# Side-chain changes in a minibinder against ComEA

Target, competence protein ComEA from Pseudidiomarina: MLRKTLIFASMLSPLVLLQPATAEPMPLWEPGMQQVVQVNLNTASAEQLAMNLTGVGLKRAEAIIDLRTKLGSFSDLNQLLQIKGIGPRVLELNKERITF

Starting binder, 93 residues: SEEEDEEEEEIYGDITPEIFVFFAREFARRQGVDLTGLIEEQRRLAERLMKTRRGRRAFNRQFELLKLALRQGYPNARAVLEQLRESMLLALQ

Backbone model:
Amino acid sequence: MLRKTLIFASMLSPLVLLQPATAEPMPLWEPGMQQVVQVNLNTASAEQLAMNLTGVGLKRAEAIIDLRTKLGSFSDLNQLLQIKGIGPRVLELNKERITF
Amino acid sequence: SEEEDEEEEEIYGDITPEIFVFFAREFARRQGVDLTGLIEEQRRLAERLMKTRRGRRAFNRQFELLKLALRQGYPNARAVLEQLRESMLLALQ
Repeated sequence: MLRKTLIFASMLSPLVLLQPATAEPMPLWEPGMQQVVQVNLNTASAEQLAMNLTGVGLKRAEAIIDLRTKLGSFSDLNQLLQIKGIGPRVLELNKERITF
Repeated sequence: SEEEDEEEEEIYGDITPEIFVFFAREFARRQGVDLTGLIEEQRRLAERLMKTRRGRRAFNRQFELLKLALRQGYPNARAVLEQLRESMLLALQ
């Protein structure tokens, strides 16, 4: 099923998004500049958490901020497991995006 | 499968039409365009998609595409949102 995965990724490409309306291509994207958008759990807003973390919507972003207040600050990713709905899969998806 | 459903719910269980609309409005705002009608239509489509497992998976894909376009600074928010709308309509068939 690797071919189906590549087709989905290709349909997700900016070029696919461009074809319905105009022929204007997406700007060239430099991988090094985009590769990791870091988010600091101790300073990020709810909007920044939801924008940059996969699987974090309004409730989870608010819960992260509430837990941050109760703890004083985060020091370890596993502290997020206290939040309902945030499990190992969400942590694994986001571990490279999170700083303290 | 049940395992796939549990994984999807863990990852996307907090993703709702409300956060989609929030980011769609931000996308339009950053480009100085008024897409209020299109975004409200997408809210209603997203709410319909959320009623089924297949529709929710389609909505989750559209939400990730929206975030990608917003993070990459794609310059034509109307085109992106119109394509997402068409994908949602197709998924509702």

The site includes a glycine-containing stretch of the target from Gly55 to Arg60, a neighbouring patch around Arg89 and Leu93, a helix bearing Glu47, Ala50 and Met51, and a loop bearing Met26 and Trp29. All structures are predicted, and every binding outcome is computed from them rather than measured. Each round changes the current lead, the best binder so far.

## Round 1: F22H, Q83V

Q: What do F22H and Q83V do to the starting design?

A: They are predicted to improve binding and are carried forward. Binder His22 only grazes target Glu47, against which phenylalanine packed, while Val83 gains a contact with target Leu15. The pose shifts, bringing binder Phe23 against target Glu47. New hydrophobic packing may help, but neither change is tested alone.

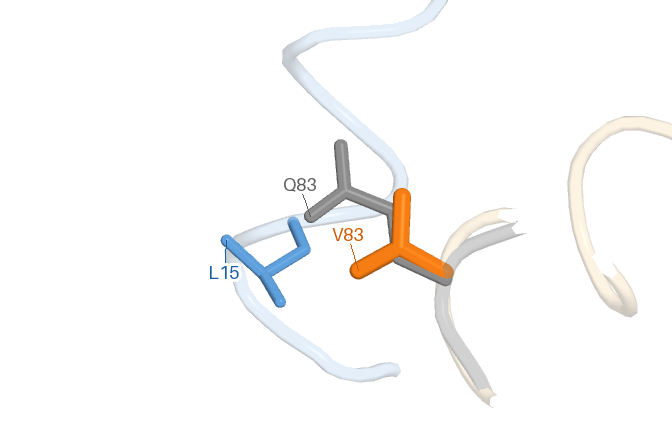
Q83V beside target Leu15, with the old binder overlaid on the new pose, the old side chain gray, the new orange and the target blue. Each close-up shows one of several predicted models, with close polar atoms joined by dashes; the discussion ignores those that don't recur across predictions.

## Round 2: I15S, F23R, L90Q

Q: How does the current lead respond to I15S, F23R and L90Q?

A: Predicted affinity is far lower, and no reliable pose emerges. In the current lead, Ile15 rests on target Gly55 and Phe23 covers target Glu47, Ala50 and Met51, while binder Leu90 has no steady contact. Polar replacements plausibly spoil the two packing sites.

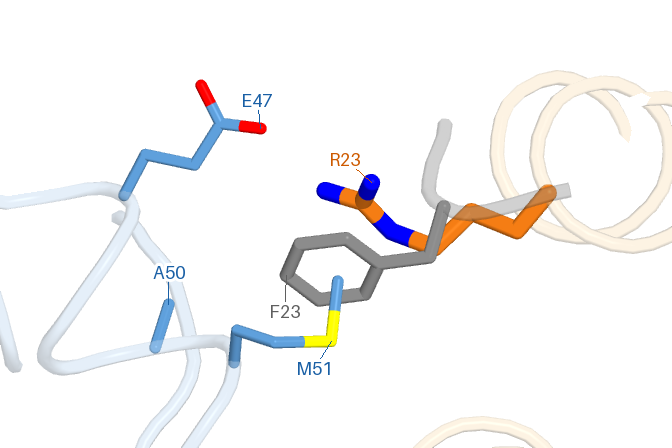
F23R with target Glu47, Ala50 and Met51.

## Round 3: K67L, E86N

Q: What follows from pairing K67L with E86N?

A: The pair is predicted to impair binding. Binder Lys67 hydrogen-bonds to the backbone of target Ala50 and Leu53, whereas leucine has no side-chain donor and merely brushes Ala50 and Met51. Binder position 86 makes no steady contact either way, so the lost bonds are the likelier cause.

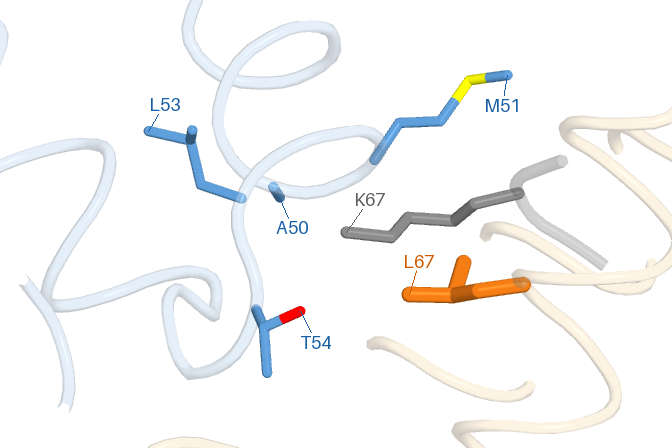
K67L with target Ala50, Met51, Leu53 and Thr54.

## Round 4: I11E, I19D, L68A

Q: How do I11E, I19D and L68A fare?

A: This variant is predicted to bind far more weakly. Binder Ile11 packed against target Leu93, Ile19 against target Gly57 and Leu58, and Leu68 against target Trp29. Among their replacements, only Asp19 keeps even a faint contact. Removing so much nonpolar surface probably explains the loss.

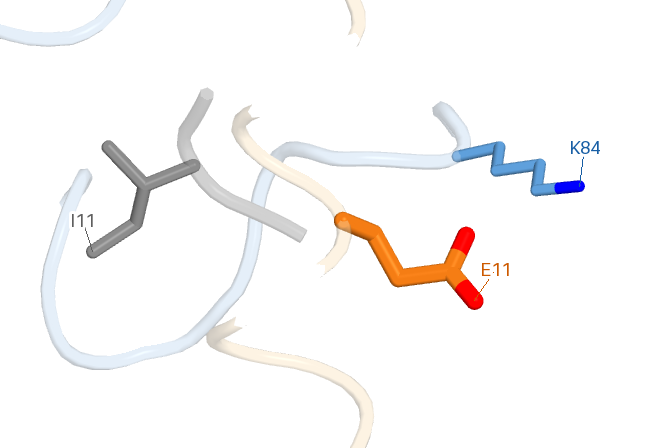
I11E near target Lys84, with the old binder overlaid on the new pose.

## Round 5: E10R, H22F, V83Q

Q: What happens when E10R accompanies the reversions H22F and V83Q?

A: The set is predicted to be tolerated, ranking about level, and the current lead stays. Binder Arg10 loses glutamate's salt bridge to target Arg89 but keeps its main-chain bond to target Arg60. Binder Phe22 regains target Glu47, and Gln83 leaves target Leu15. The salt bridge appears dispensable here.

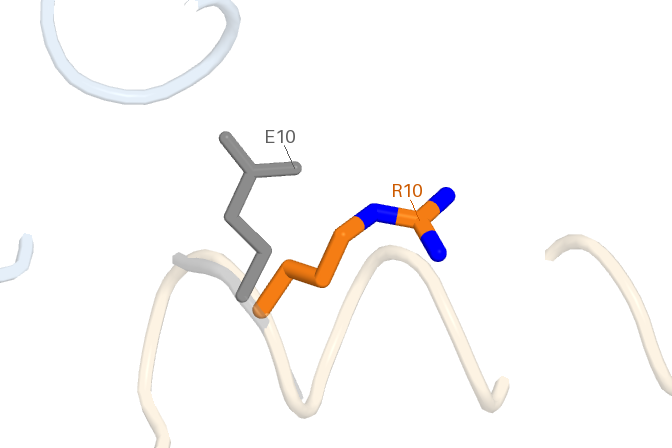
E10R, with the old binder overlaid on the new pose and no target residue near enough to draw.

## Round 6: D14E, R61A, E86Y

Q: What is the effect of D14E, R61A and E86Y?

A: Predicted affinity is lower. Binder Glu14 keeps aspartate's bonds to the target backbone from Gly57 to Arg60 and adds a salt bridge to Arg60. Binder Ala61 and Tyr86 make no steady contact. The pose shifts, however, and binder Ile15 and Glu18 lose their packing, perhaps because the longer acid displaces its neighbours.

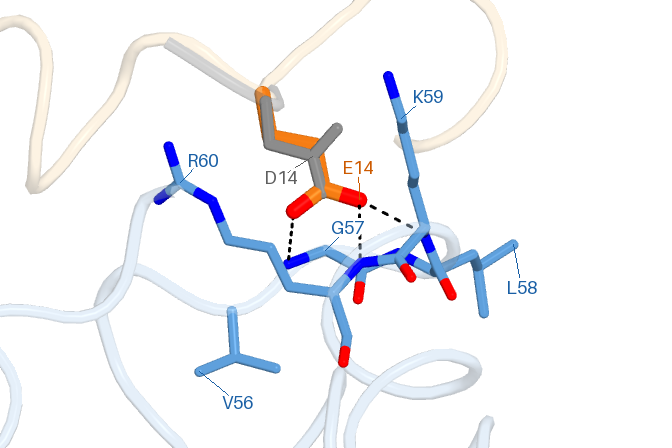
D14E with target Val56 through Arg60.

## Round 7: K67L, R71V, E86F

Q: Where do K67L, R71V and E86F take the design?

A: They are predicted to be severely damaging, leaving no dependable pose. Binder Lys67 and Arg71 both pack against target Met51 and bond to the backbone at or near it, while binder Glu86 has no steady partner. Leucine and valine side chains cannot donate such bonds, which may undo this anchor.

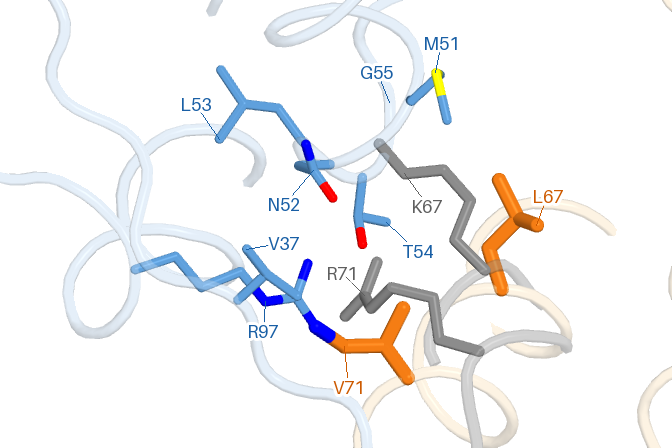
K67L and R71V with target Val37, Met51 through Gly55, and Arg97.

## Round 8: I19S, L65Y, R71V

Q: How does a variant with I19S, L65Y and R71V compare?

A: It is predicted to bind much worse. Binder Ser19 retains little of isoleucine's packing on target Leu58, and Tyr65 loses leucine's hold on target Trp29. Binder Val71 still meets target Met51 but lacks the backbone bond. Three patches weaken together, so the cost may be shared.

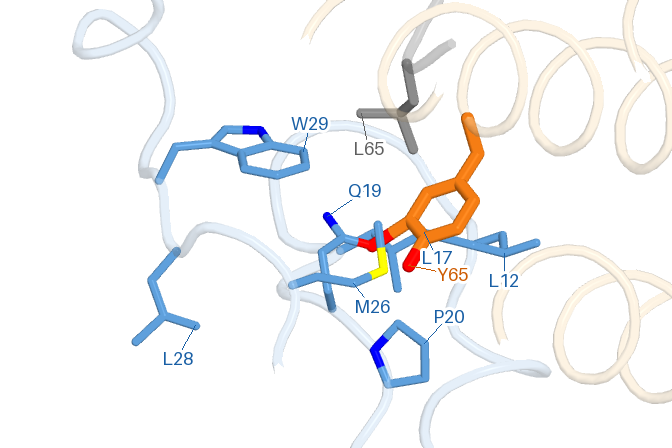
L65Y amid target residues including Met26, Leu28 and Trp29.

## Round 9: D14Q, E64S, S87V

Q: What do D14Q, E64S and S87V bring?

A: Predicted affinity is far lower, with no trustworthy pose. Binder Glu64 and Ser87 had little or no contact, so suspicion falls on Asp14. Its carboxylate suits the backbone NH groups at the start of the target helix around Lys59, and a longer, neutral amide probably serves less well.

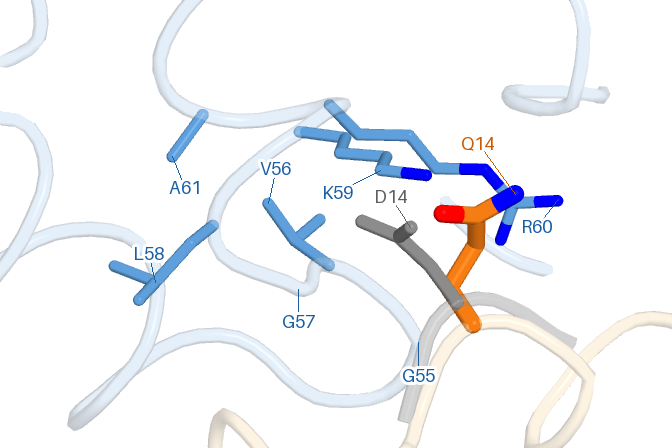
D14Q with target Gly55 through Ala61.

## Round 10: L65E, R71A

Q: What results from L65E with R71A?

A: The design is predicted to bind more weakly. Binder Leu65 packed against target Met26 and Trp29, whereas glutamate only skims Trp29. Binder Ala71 loses arginine's bond to target Met51 and hardly reaches it. A charge facing nonpolar groups and a shortened anchor could both contribute.

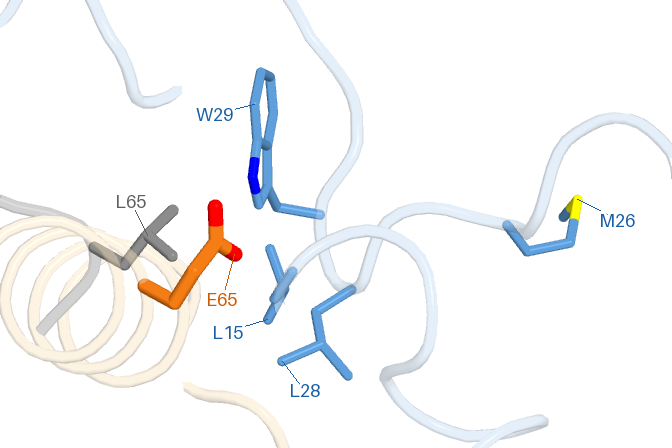
L65E with target Leu15, Met26, Leu28 and Trp29.

## Round 11: E10Y, I19Y

Q: How do two tyrosines, E10Y and I19Y, perform?

A: They are predicted to impair binding greatly. Binder Glu10 engaged target Gly87 and Arg89, and Ile19 lay against target Gly57 and Leu58. Bulky rings may fit poorly so close to the backbone, though without a reliable pose this remains a guess.

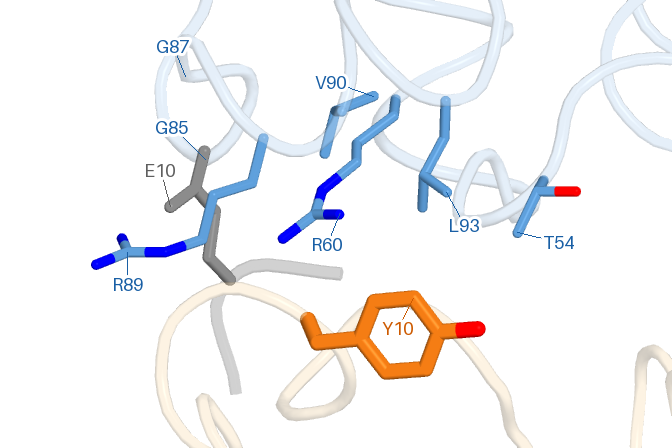
E10Y overlaid on the earlier pose, near target Arg60, Gly87, Arg89 and Val90.

## Round 12: I11R, G13E

Q: What happens with I11R and G13E?

A: Much weaker binding is predicted. Binder Arg11 trades isoleucine's contact with target Leu93 for one with Gly55 and sits close to the like charge of target Arg89. Binder Glu13 finds no steady partner, and Glu10 lets go of target Arg89. Repulsion may drive the rearrangement.

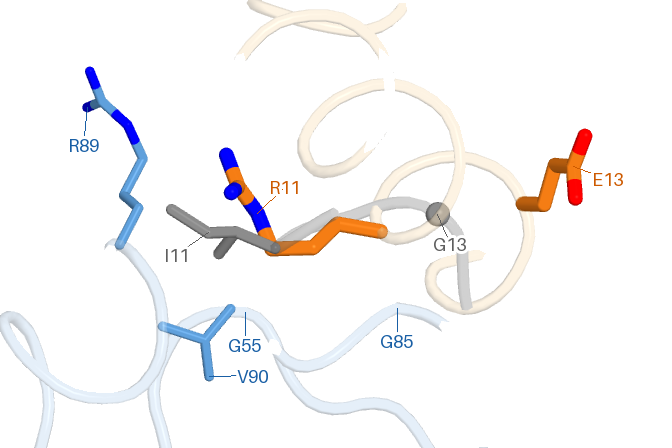
I11R and G13E near target Gly55 and Arg89, with the old binder overlaid on the new pose.

## Round 13: E10W, D14F, Q72L

Q: How does the design take E10W, D14F and Q72L?

A: The trio is predicted to be highly damaging, and its pose is uncertain. Binder Gln72 only brushed target Met33, but Glu10 and Asp14 both bonded to the target backbone. Aromatic rings cannot accept those bonds as carboxylates do, a likely reason for the decline.

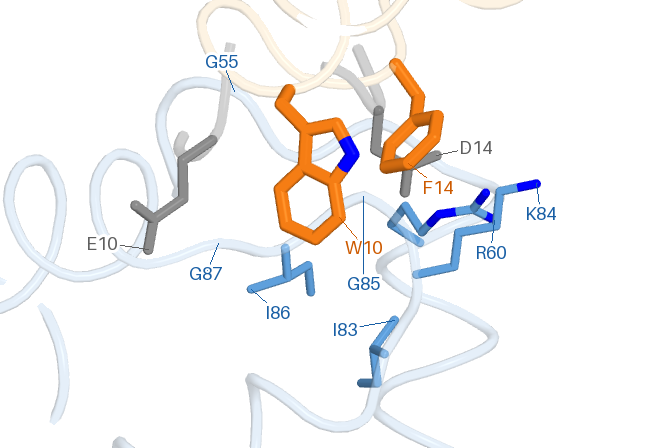
D14F and E10W with target Gly55, Arg60 and Ile83 through Gly87.

## Round 14: L70I, Q72S, V83Q

Q: What comes of L70I, Q72S and V83Q?

A: This variant is predicted to bind more tightly and becomes the current lead. Binder Ile70 packs against target Met51 as leucine did, and Ser72 has no steady contact. Binder Gln83 leaves target Leu15 to graze Met26, Leu28 and Trp29. In the shifted pose, binder Glu10 gains target Val90 and Leu68 gains target Gln34, so the benefit may be indirect.

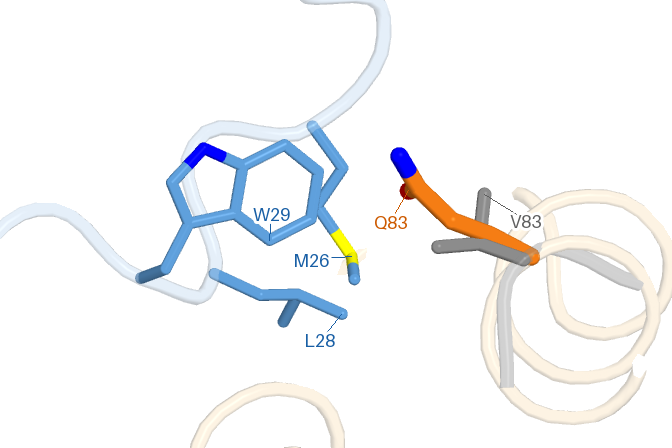
V83Q near target Met26, Leu28 and Trp29, with the old binder overlaid on the new pose.

## Round 15: I11D, I15Y, I19D

Q: How do I11D, I15Y and I19D compare with the current lead?

A: They are predicted to impair binding. Binder Asp11 swaps packing on target Leu93 for a salt bridge with Arg89, Tyr15 adds a bond to target Gly55, and Asp19 keeps target Leu58 but loses Gly57. Meanwhile, binder Glu7 loses target Arg89. The new polar contacts apparently fail to repay those displaced.

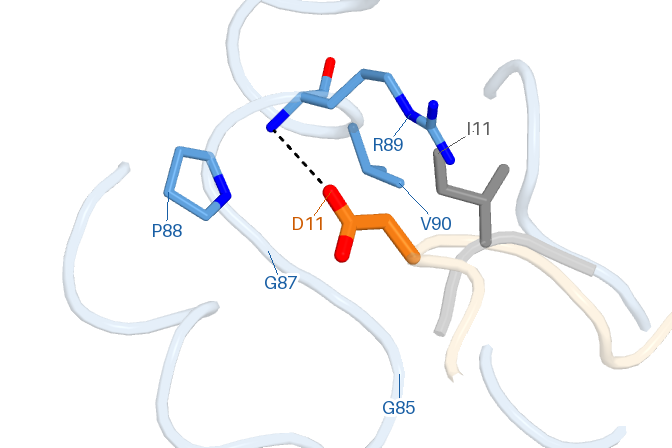
I11D near target Gly87 through Val90, with the old binder overlaid on the new pose.

## Round 16: I11H, R71T

Q: What do I11H and R71T do together?

A: Predicted affinity is much lower, and no convincing pose is found. Binder Ile11 packed against target Leu93, while Arg71 reached target Val37 and Met51. Histidine is more polar than isoleucine and threonine much shorter than arginine, so both sites may suffer.

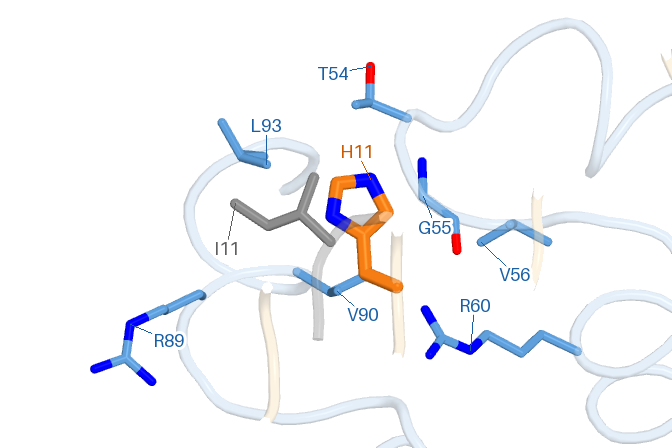
I11H overlaid on the earlier pose, near target Arg60, Arg89 and Leu93.

## Round 17: I11D, L65A, Y74S

Q: What is the outcome of I11D, L65A and Y74S?

A: The variant is predicted to bind far worse. Binder Asp11 leaves target Leu93 for a salt bridge with Arg60. Binder Ala65 loses leucine's contacts with target Leu28 and Trp29, and Ser74 loses tyrosine's with target Met26. Again, a charge pair seems a poor exchange for hydrophobic packing.

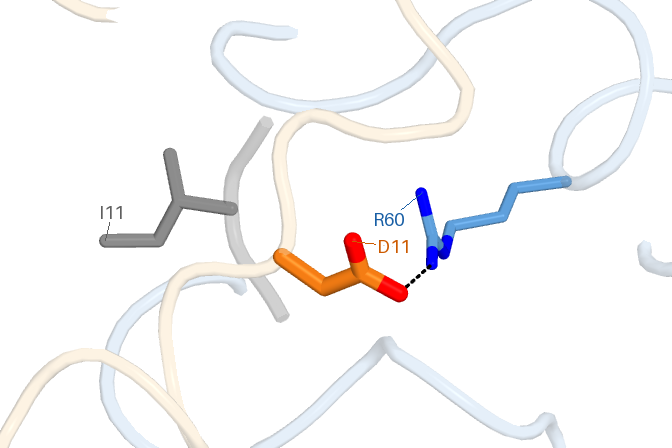
I11D beside target Arg60, with the old binder overlaid on the new pose.

## Round 18: R30L, Y74V, L90H

Q: How do R30L, Y74V and L90H fare?

A: They are predicted to be advantageous and are kept. Binder Val74 packs against target Trp29, whereas tyrosine met Met26. Binder positions 30 and 90 have no steady contact before or after. Elsewhere, binder Tyr12 gains target Thr54 and Glu10 loses target Gly87. Valine's new contact may help, but its share is not isolated.

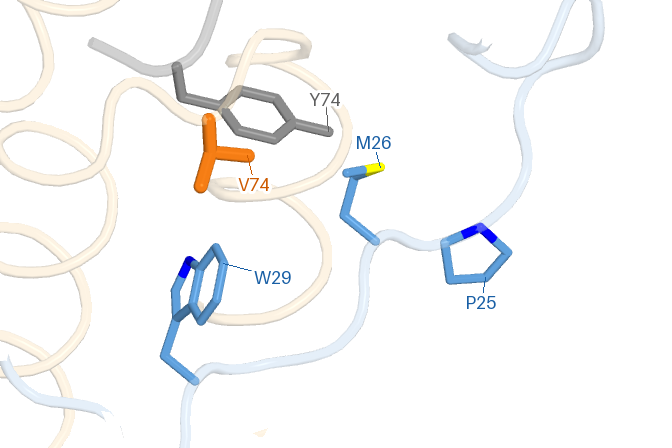
Y74V with target Pro25, Met26 and Trp29.

## The resulting design

The best design overall comes from round 18: SEEEDEEEEEIYGDITPEIFVHFAREFARLQGVDLTGLIEEQRRLAERLMKTRRGRRAFNRQFELLKLAIRSGVPNARAVLEQLRESMLHALQ

It carries F22H, R30L, L70I, Q72S, Y74V and L90H, with binder position 83 back to glutamine. It is predicted to bind far better than the start, and its interface is modelled with confidence.

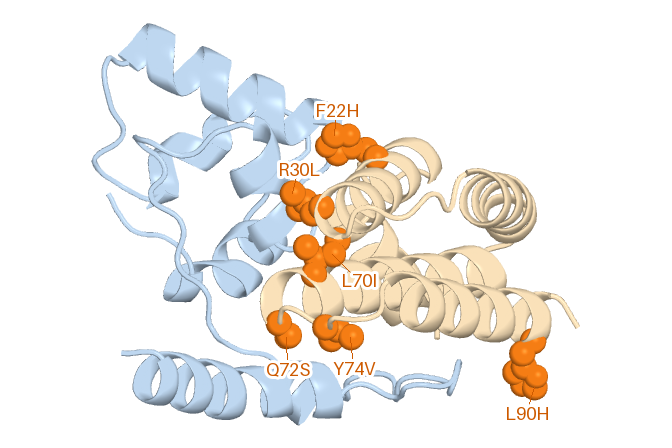
The final complex, with the target pale blue, the binder pale orange and side chains that differ from the start as orange spheres.

## What this target wants from a binder

The predictions favor side chains that hydrogen-bond to exposed target backbone. Binder Asp14 offers a short acid to the stretch from target Gly57 to Arg60, while binder Lys67 and Arg71 offer long donors around target Met51.

They also favor nonpolar packing around those anchors: binder Ile11 on target Leu93, Ile15 on target Gly55, Phe23 and Ile70 on target Met51, and Leu68 and Val74 on target Trp29. Binder Ile19 and Leu65 seem worth keeping too, since every variant replacing them ranks lower, although neither is among the final steady contacts.

Because the changes come in groups, these preferences are inferences. The predictions argue against lengthening or neutralizing binder Asp14, removing the donors at 67 and 71, and putting polar or charged residues at 11 and 19. Binder position 10 accepts arginine, but both variants with an aromatic ring there fare badly. An added salt bridge is not favored when it comes with lost packing.